Student: The target is large ribosomal subunit protein uL22 from Spirochaetota: MEAKKGYKAFAKNLPMSPFKIRPIADNIRRKPYSEAIAILENLPNKGAKFLKKVIQSAAANALNQNNMLDEDSLYIKELMVDGGPIQKRMWPRSRGRADRLLKRSSHISVVVEEIGAGE

The starting binder is a nanobody, numbered sequentially along its chain: QVQLVESGGGLVQAGASLRLSCAASGSIDDGYYNRFGWYRQAPGKQRELVAAISTRTGKANYADSVKGRFTISRDRAKNMVYLQMNSLKPEDTAVYYCNFRRLYIESSDESWGQGTQVTVSS

This is the structural model for those sequences.
Amino acid sequence: MEAKKGYKAFAKNLPMSPFKIRPIADNIRRKPYSEAIAILENLPNKGAKFLKKVIQSAAANALNQNNMLDEDSLYIKELMVDGGPIQKRMWPRSRGRADRLLKRSSHISVVVEEIGAGE
Amino acid sequence: QVQLVESGGGLVQAGASLRLSCAASGSIDDGYYNRFGWYRQAPGKQRELVAAISTRTGKANYADSVKGRFTISRDRAKNMVYLQMNSLKPEDTAVYYCNFRRLYIESSDESWGQGTQVTVSS
């Protein structure tokens, strides 16, 4: 049985730094689903696309579990962007030497909930 | 406050149709997250949501038990909400209530009508 408060989705090991995703997440946290999607659709960057996909997945879970819901009845209750594994890579720079490069990743967790349920 | 008055209930034979009406009065802002709904309560059972319609988008949702037979609609100009009930069955017998919910992020306001009896005989 699902948690009574919300519907969840996760994306792990996204190939993007959490520092690039978090400002976008901050702008949509606690907003109605329809408004959050509209904001993300007007942003051309990859971080907005990742957030959109995860949020849409949470909404789809909600609609599949309760056929009396629609997208207009949901809001972004929780939205967390955590750092994932950091990979150190060696990049050739000149013969016999290499630079270290950091490859950051992110995890996104979303909870959507029915608007007005907090009564 | 929104006030709701239902009408159109009655006694009908199985297979017949009825149309319930709900007259809404008061301040309604279609730009907000509001919903009209029809609920029903049969004797000895809990009140259940049958159909709902968003005032902002006009999207309707239905309980599985009535899907394909019932249609909720709204006349915005007249501030009326309707429930068209086709192919009625004895198990549809209940008191039907019109409901309005004004939704805020973490709370809601509700208004209820007094109810109208629908009885479907075999």
């Amino acid at each position: 049985m699902e948690a009574k408060k919300g519907y969840k989705a996760f994306a792990k090991n996204l190939p993007m730094s959490p520092f690039k995703i978090r400002p976008i997440a901050d702008n949509i946290r606690r907003k109605p689903y329809s408004e959050a999607i509209a904001i993300l659709e007007n942003l051309p960057n990859k971080g907005a696309k990742f957030l959109k996909k995860v949020i849409q997945s949470a909404a789809a879970n909600a609609l599949n579990q309760n056929n009396m819901l629609d997208e207009d009845s949901l809001y972004i209750k929780e939205l967390m962007v955590d750092g994932g594994p950091i990979q150190k890579r060696m990049w050739p720079r000149s013969r016999g030497r290499a630079d270290r490069l950091l490859k950051r990743s992110s995890h996104i967790s979303v909870v959507v909930e029915e608007i007005g349920a907090g009564e | 406050q929104v006030q709701l008055v239902e009408s159109g209930g009655g006694l009908v034979q199985a297979g017949a149709s009825l149309r319930l009406s709900c007259a809404a009065s008061g301040s309604i802002d279609d730009g907000y997250y509001n919903r009209f709904g029809w609920y029903r309560q049969a004797p000895g059972k809990q009140r259940e949501l049958v159909a709902a319609i968003s005032t902002r988008t006009g999207k309707a949702n239905y309980a599985d038990s009535v899907k394909g037979r019932f249609t909720i609609s709204r006349d915005r100009a007249k501030n009326m909400v309707y429930l068209q009930m086709n192919s009625l069955k004895p198990e549809d017998t209940a008191v039907y209530y019109c409901n309005f919910r004004r939704l805020y992020i973490e709370s809601s306001d509700e208004s209820w009508g007094q109810g109208t009896q629908v009885t479907v005989s075999s």

Where is the site?

Tutor: It takes in the target's loop residues Arg30 and Pro32, helical Ser34, the stretch from Asn67 to Tyr75, and the tail from Ile115 to Glu119. All structures and binding effects here are computed, not measured. Each design is compared with the template, the best so far.

Student: What does Ser54Asn + Ser107Tyr + Asp109Glu do, in CDR2 and CDR3?

Tutor: The starting nanobody has no reliable pose, so the old contacts are unknown. The combination is expected to enhance affinity and becomes the template. Asn54 hydrogen-bonds to the target's Asp70 and Asp72, Tyr107 grazes its Gly116 and Glu119, and Glu109 finds no steady partner. An amide suits those carboxylates, but no single edit can take the credit.

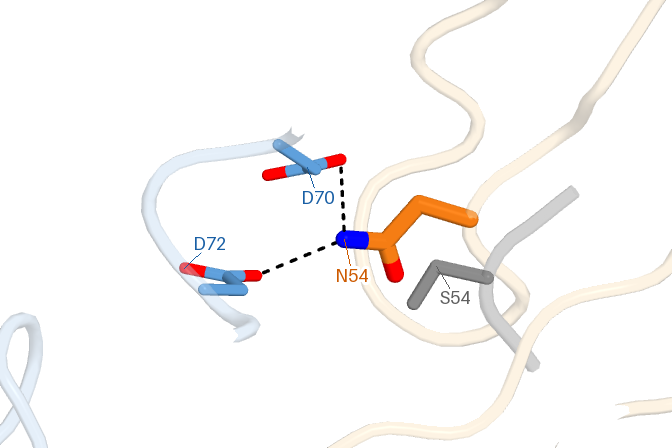
Ser54Asn beside the target's Asp70 and Asp72, with the old side chain gray, the new one orange and target residues blue. Throughout, dashed lines are the polar contacts of just the one model drawn; the text goes by what most predictions agree on, which may be fewer bonds.

Student: And Tyr32Val, in CDR1?

Tutor: The binder's Tyr32 rests against the target's Pro32 and Ile115. Valine is expected to enhance affinity and is carried forward. It keeps the proline contact, while the binder's Tyr33 gains a hydrogen bond to the target's Asp70. A compact hydrophobic group may let the loop settle better.

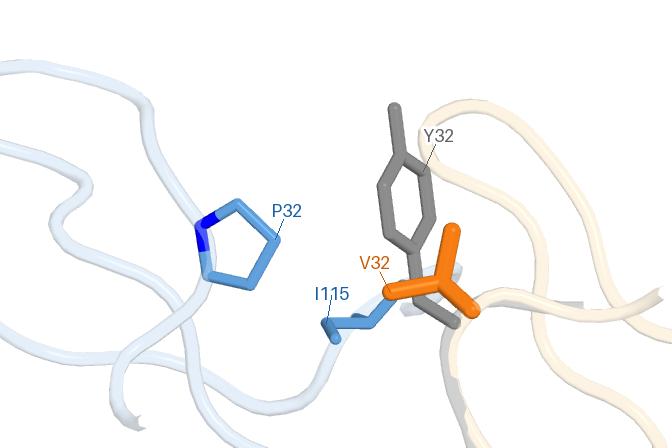
Tyr32Val with the target's Pro32 and Ile115.

Student: What about Leu103Gly, in CDR3?

Tutor: Leu103 packs against the target's Ile115. The edit is expected to reduce affinity sharply, so the template stands. No reliable pose remains. Glycine removes a hydrophobic contact and loosens the backbone, which this version of the loop apparently cannot absorb.

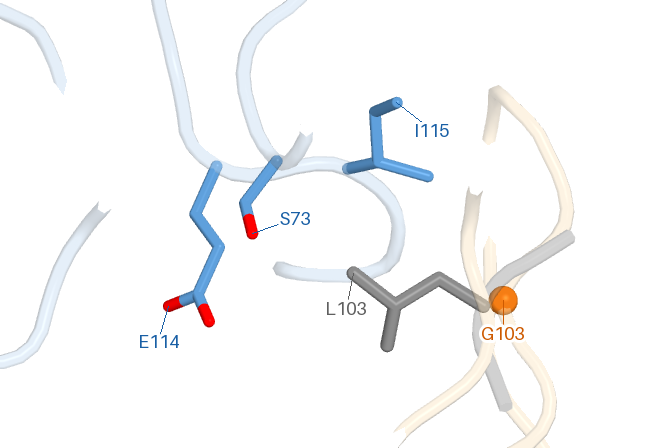
Leu103Gly with the target's Ser73, Glu114 and Ile115.

Student: How does Arg101Phe fare, in the same loop?

Tutor: Arg101 forms a salt bridge with the target's Glu114. A large reduction in affinity is expected, and the edit is dropped. The variant has no dependable pose. Phenylalanine cannot replace the charge pair, which this template may rely on.

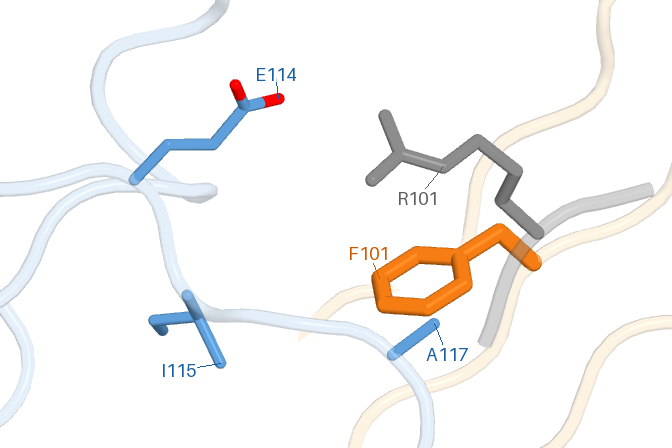
Arg101Phe with the target's Glu114, Ile115 and Ala117.

Student: What happens with Asp30Gly, in CDR1?

Tutor: The binder's Asp30 has no lasting contact with the target. The change is expected to enhance affinity, giving a new template. Gly30 has no partner either, and the binder's Tyr33 loses its hydrogen bond to the target's Asp70, so contacts don't explain the gain. Added flexibility might contribute.

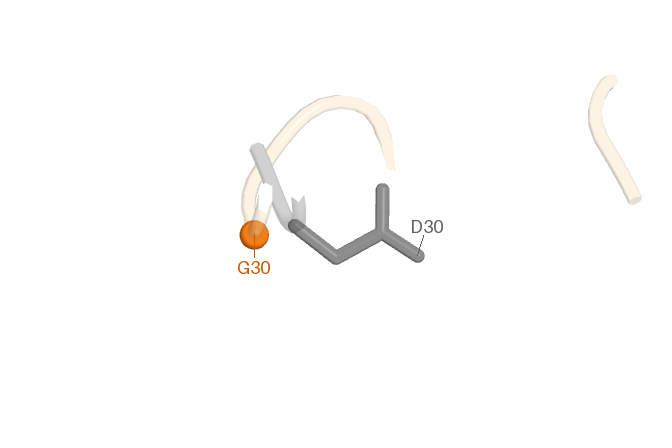
Asp30Gly, with no target residue close enough to be drawn.

Student: Then Val32Ala + Asn54Tyr + Tyr107Glu?

Tutor: Val32 now touches both Pro32 and Ile115 of the target. Asn54 hydrogen-bonds to the target's Asp70 and Asp72 and packs against the former, while Tyr107 skims its Glu119. Together the edits are expected to reduce affinity greatly, and none is kept. No convincing pose emerges. Less hydrophobic contact, a bulky ring replacing the amide, or an acid near the target's glutamate could each be responsible.

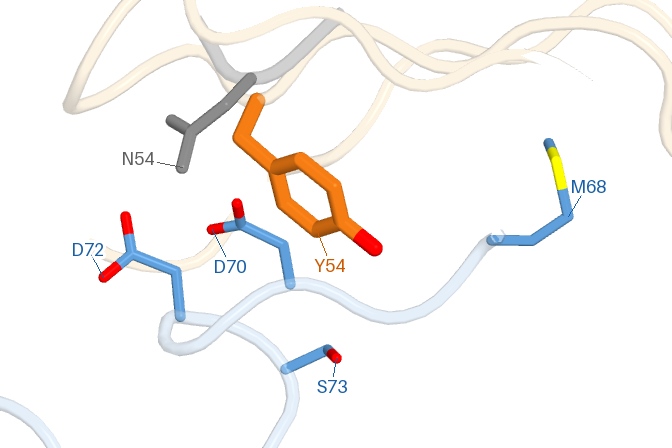
Asn54Tyr with the target's Met68, Asp70, Asp72 and Ser73.

Student: What of Tyr33Glu + Asn61Arg, in CDR1 and CDR2?

Tutor: Tyr33 lies against the target's Asp70, Asp72 and Ser73, and Asn61 against its Met68. This pair is expected to reduce affinity severely and is discarded. The model cannot place it reliably. Glutamate beside aspartates would plausibly be repelled, though the long arginine may also fit poorly.

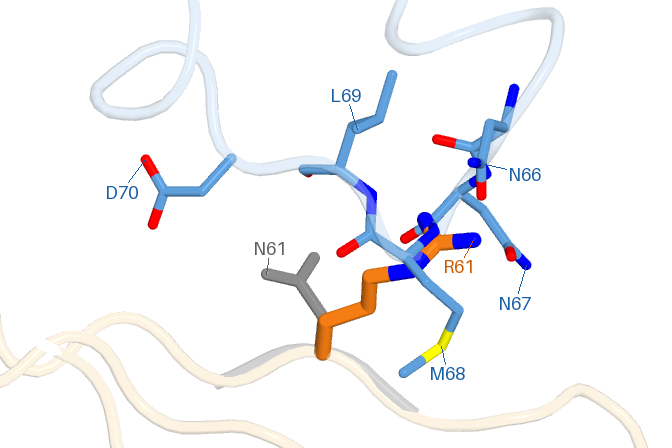
Asn61Arg, laid onto the earlier design's pose, with the target's Asn66, Asn67, Met68, Leu69 and Asp70.

Student: What does Arg101Phe do on the present template?

Tutor: Here Arg101 only brushes the target's Glu114. Affinity is expected to stay about the same, so the template is unchanged. Phe101 has no steady contact, but the binder's Arg56 gains a hydrogen bond to the target's Ser34, and its Leu103 meets the target's Ser73. With the salt bridge already gone, there is probably less to lose.

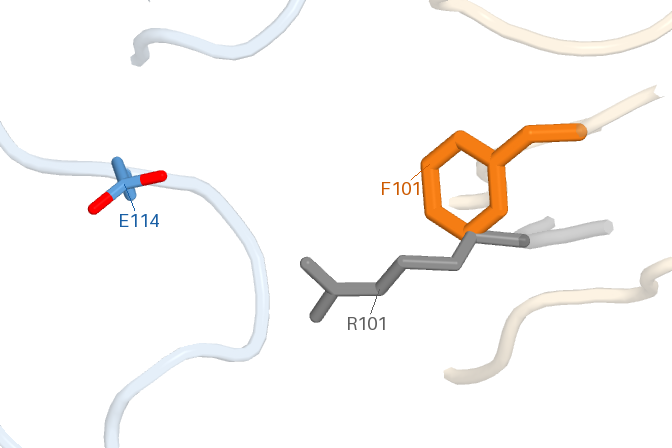
Arg101Phe with the target's Glu114.

Student: And Tyr33Gly + Arg56Lys + Ile105Leu, across the CDRs?

Tutor: Tyr33 covers the target's Asp70, Asp72 and Ser73, Arg56 forms a salt bridge with its Asp72, and Ile105 sits on its Pro32. The set is expected to reduce affinity steeply and is not adopted. It yields no trustworthy pose. Losing the ring is the most drastic change, but lysine and leucine also reshape contacts, so the cause stays uncertain.

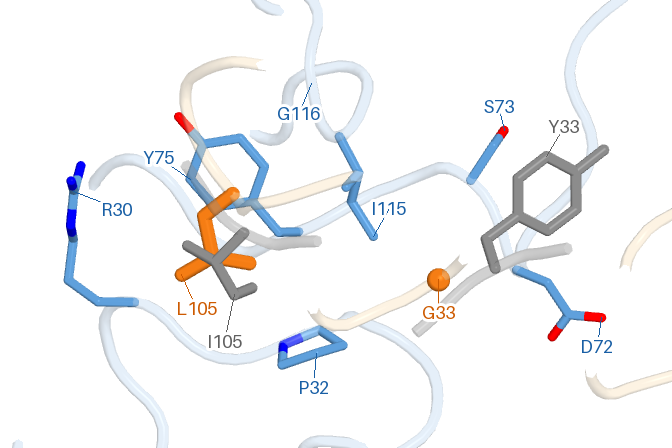
Ile105Leu + Tyr33Gly with the target's Arg30, Pro32, Asp72, Ser73, Tyr75, Ile115 and Gly116.

Student: How about Gly58Asp, in CDR2?

Tutor: Gly58 makes no consistent contact with the target. Aspartate is expected to enhance affinity and joins the template. It makes no consistent contact either, so the interface offers no explanation. An effect on loop shape is possible.

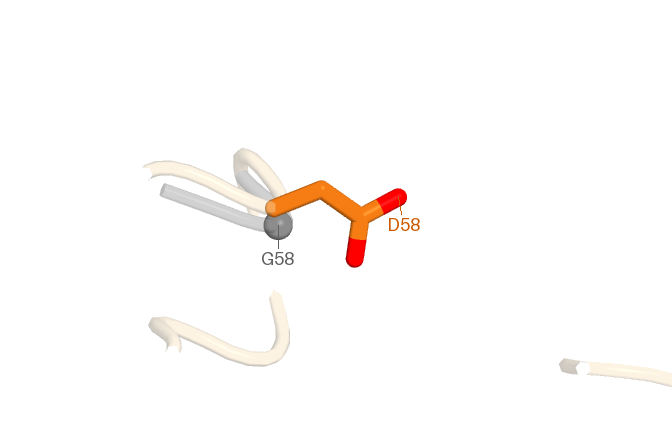
Gly58Asp, with no target residue near enough to be drawn.

Student: What does Tyr33Phe change?

Tutor: Tyr33 still leans on the target's Asp70, Asp72 and Ser73. Little change in affinity is expected, and tyrosine stays. Phenylalanine packs against the same residues, suggesting that the ring matters more than its hydroxyl.

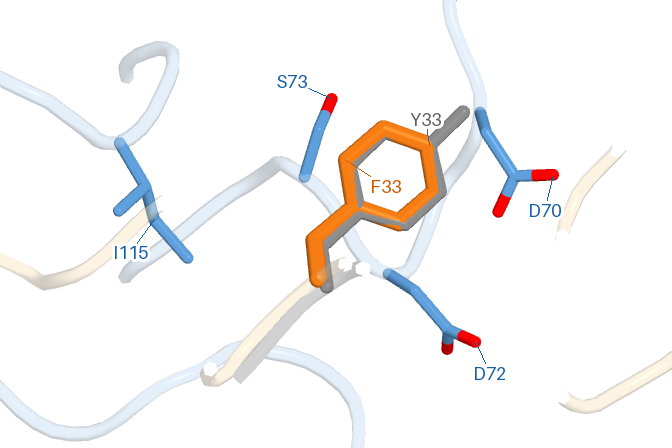
Tyr33Phe with the target's Asp70, Asp72, Ser73 and Ile115.

Student: What about Arg101Phe + Leu103Gly together?

Tutor: By now Arg101 has no steady partner, while Leu103 packs against the target's Ile115. The pair is expected to enhance affinity and becomes the template. Phe101 lightly touches the target's Ile115 and Gly116, and Gly103 grazes that isoleucine. The binder's Tyr33 now reaches Ile115 too, and its Glu106 forms a salt bridge with the target's Arg30. Meanwhile the binder's Asn54 and Ile105 stop packing against the target's Asp70 and Ile115, respectively.

CDR3 seems to rearrange, with glycine perhaps making room for the new ring. Neither edit helps alone on earlier templates, but the background has also changed, so cooperation is only an inference.

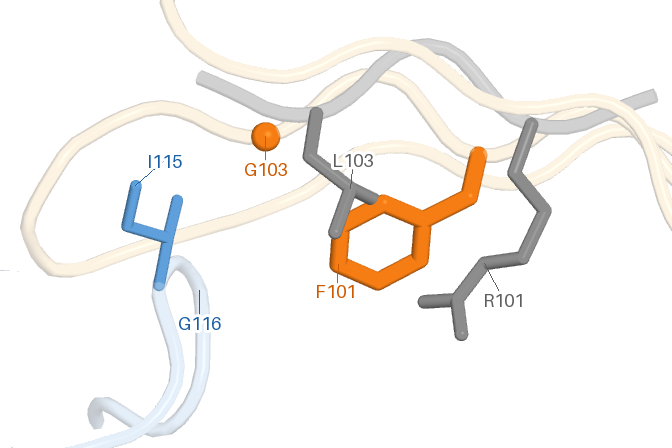
Leu103Gly + Arg101Phe with the target's Ile115 and Gly116.

Student: And Thr57Tyr, in CDR2?

Tutor: Thr57 just reaches the target's Asp72. Tyrosine is expected to reduce affinity and is left out. Its ring packs against that aspartate. The binder's Lys59 gains salt bridges to the target's Asp70 and Asp72, and its Tyr33 a hydrogen bond to Asp70. However, the binder's Asn54 loses its hydrogen bond to Asp72, and its Arg56 the salt bridge there. The new contacts apparently don't compensate for those displaced.

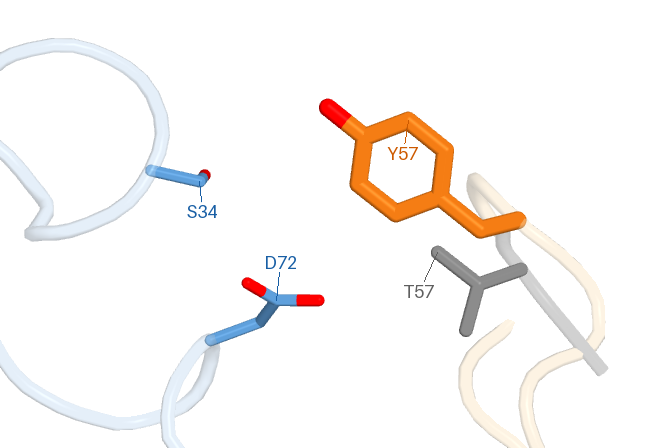
Thr57Tyr with the target's Ser34 and Asp72.

Student: How does Tyr33Phe behave on this template?

Tutor: Tyr33 now contacts the target's Ile115 as well as Asp70, Asp72 and Ser73. Affinity is expected to remain much the same, and the template holds. Phenylalanine keeps all those contacts, and the binder's Asn54 packs against the target's Asp70 again. The hydroxyl still looks dispensable.

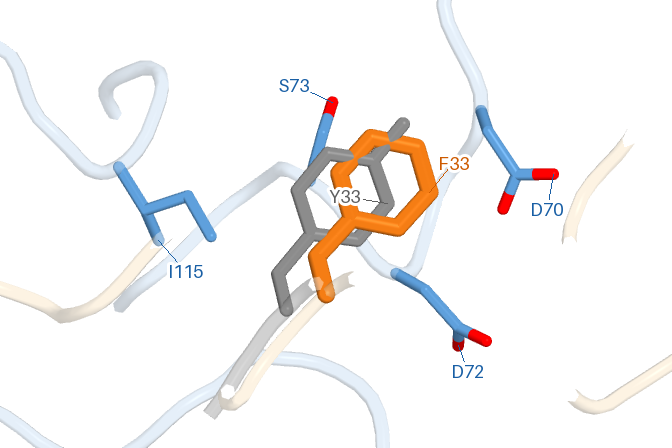
Tyr33Phe among the target's Asp70, Asp72, Ser73 and Ile115.

Student: What does Phe101Tyr do?

Tutor: Phe101 sits at the edge of the target's Ile115 and Gly116. No appreciable shift in affinity is expected, so phenylalanine stays. Tyr101 hydrogen-bonds to the backbone of the target's Ile115, but the binder's Val32 comes off the target's Pro32, and its Tyr33 off the target's Asp70. The gain and losses may cancel.

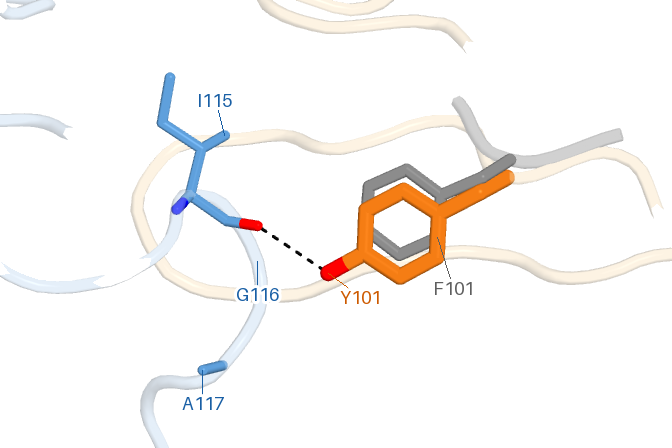
Phe101Tyr with the target's Ile115, Gly116 and Ala117.

Student: And Tyr107Ser?

Tutor: Tyr107 makes only glancing contact with the target's Gly116. Restoring serine is expected to leave affinity essentially unchanged, and the template keeps tyrosine. Serine makes the same faint contact, so the ring probably contributes little here.

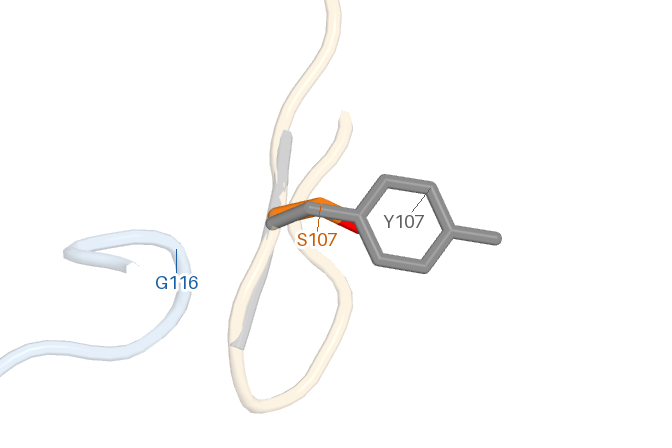
Tyr107Ser with the target's Gly116.

Student: Which design is best overall?

Tutor: The one carrying Asp30Gly + Tyr32Val + Ser54Asn + Gly58Asp + Arg101Phe + Leu103Gly + Ser107Tyr + Asp109Glu: QVQLVESGGGLVQAGASLRLSCAASGSIDGGVYNRFGWYRQAPGKQRELVAAINTRTDKANYADSVKGRFTISRDRAKNMVYLQMNSLKPEDTAVYYCNFFRGYIEYSEESWGQGTQVTVSS

It is expected to enhance affinity greatly over the start, though its predicted interface is only moderately confident.

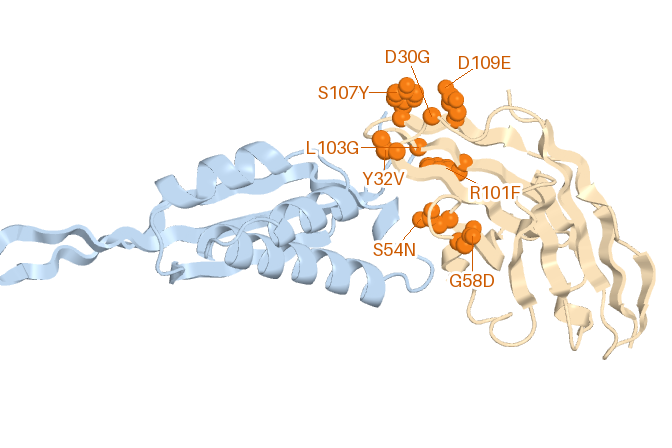
The final complex, with the target pale blue, the binder pale orange and side chains that differ from the start as orange spheres.

Student: So what does this target want from a binder?

Tutor: At the target's Asp70 and Asp72, the predictions favor hydrogen-bond donors and positive charge, supplied by the binder's Asn54 and Arg56. Beside them they favor an aromatic ring at binder position 33, either tyrosine or phenylalanine, which also covers the target's Ser73 and Ile115. The nonpolar patch suits branched hydrophobic side chains: the binder's Val32 meets the target's Pro32 and Ile115, and its Ile105 meets that proline and Tyr75.

CDR3 holds the target's tail through backbone hydrogen bonds, from Tyr104 and Ile105 to the target's Gly116 and from Glu106 to its Gly118. The binder's Ser108 also rests on Gly116, and the acidic side chain of Glu106 pairs with the target's Arg30. Elsewhere, the binder's Leu49 and Asn61 pack against the target's Met68, and its Asp64 hydrogen-bonds to the target's Asn67, though none of these is tested alone.

The predictions argue against a bulky ring at binder position 57 and, less certainly because those edits come in groups, against removing the ring at 33 or the amide at 54. They favor Phe101 and Gly103 as a pair, but warn against introducing that glycine alone, or removing the binder's Arg101 while it still forms a salt bridge with the target's Glu114.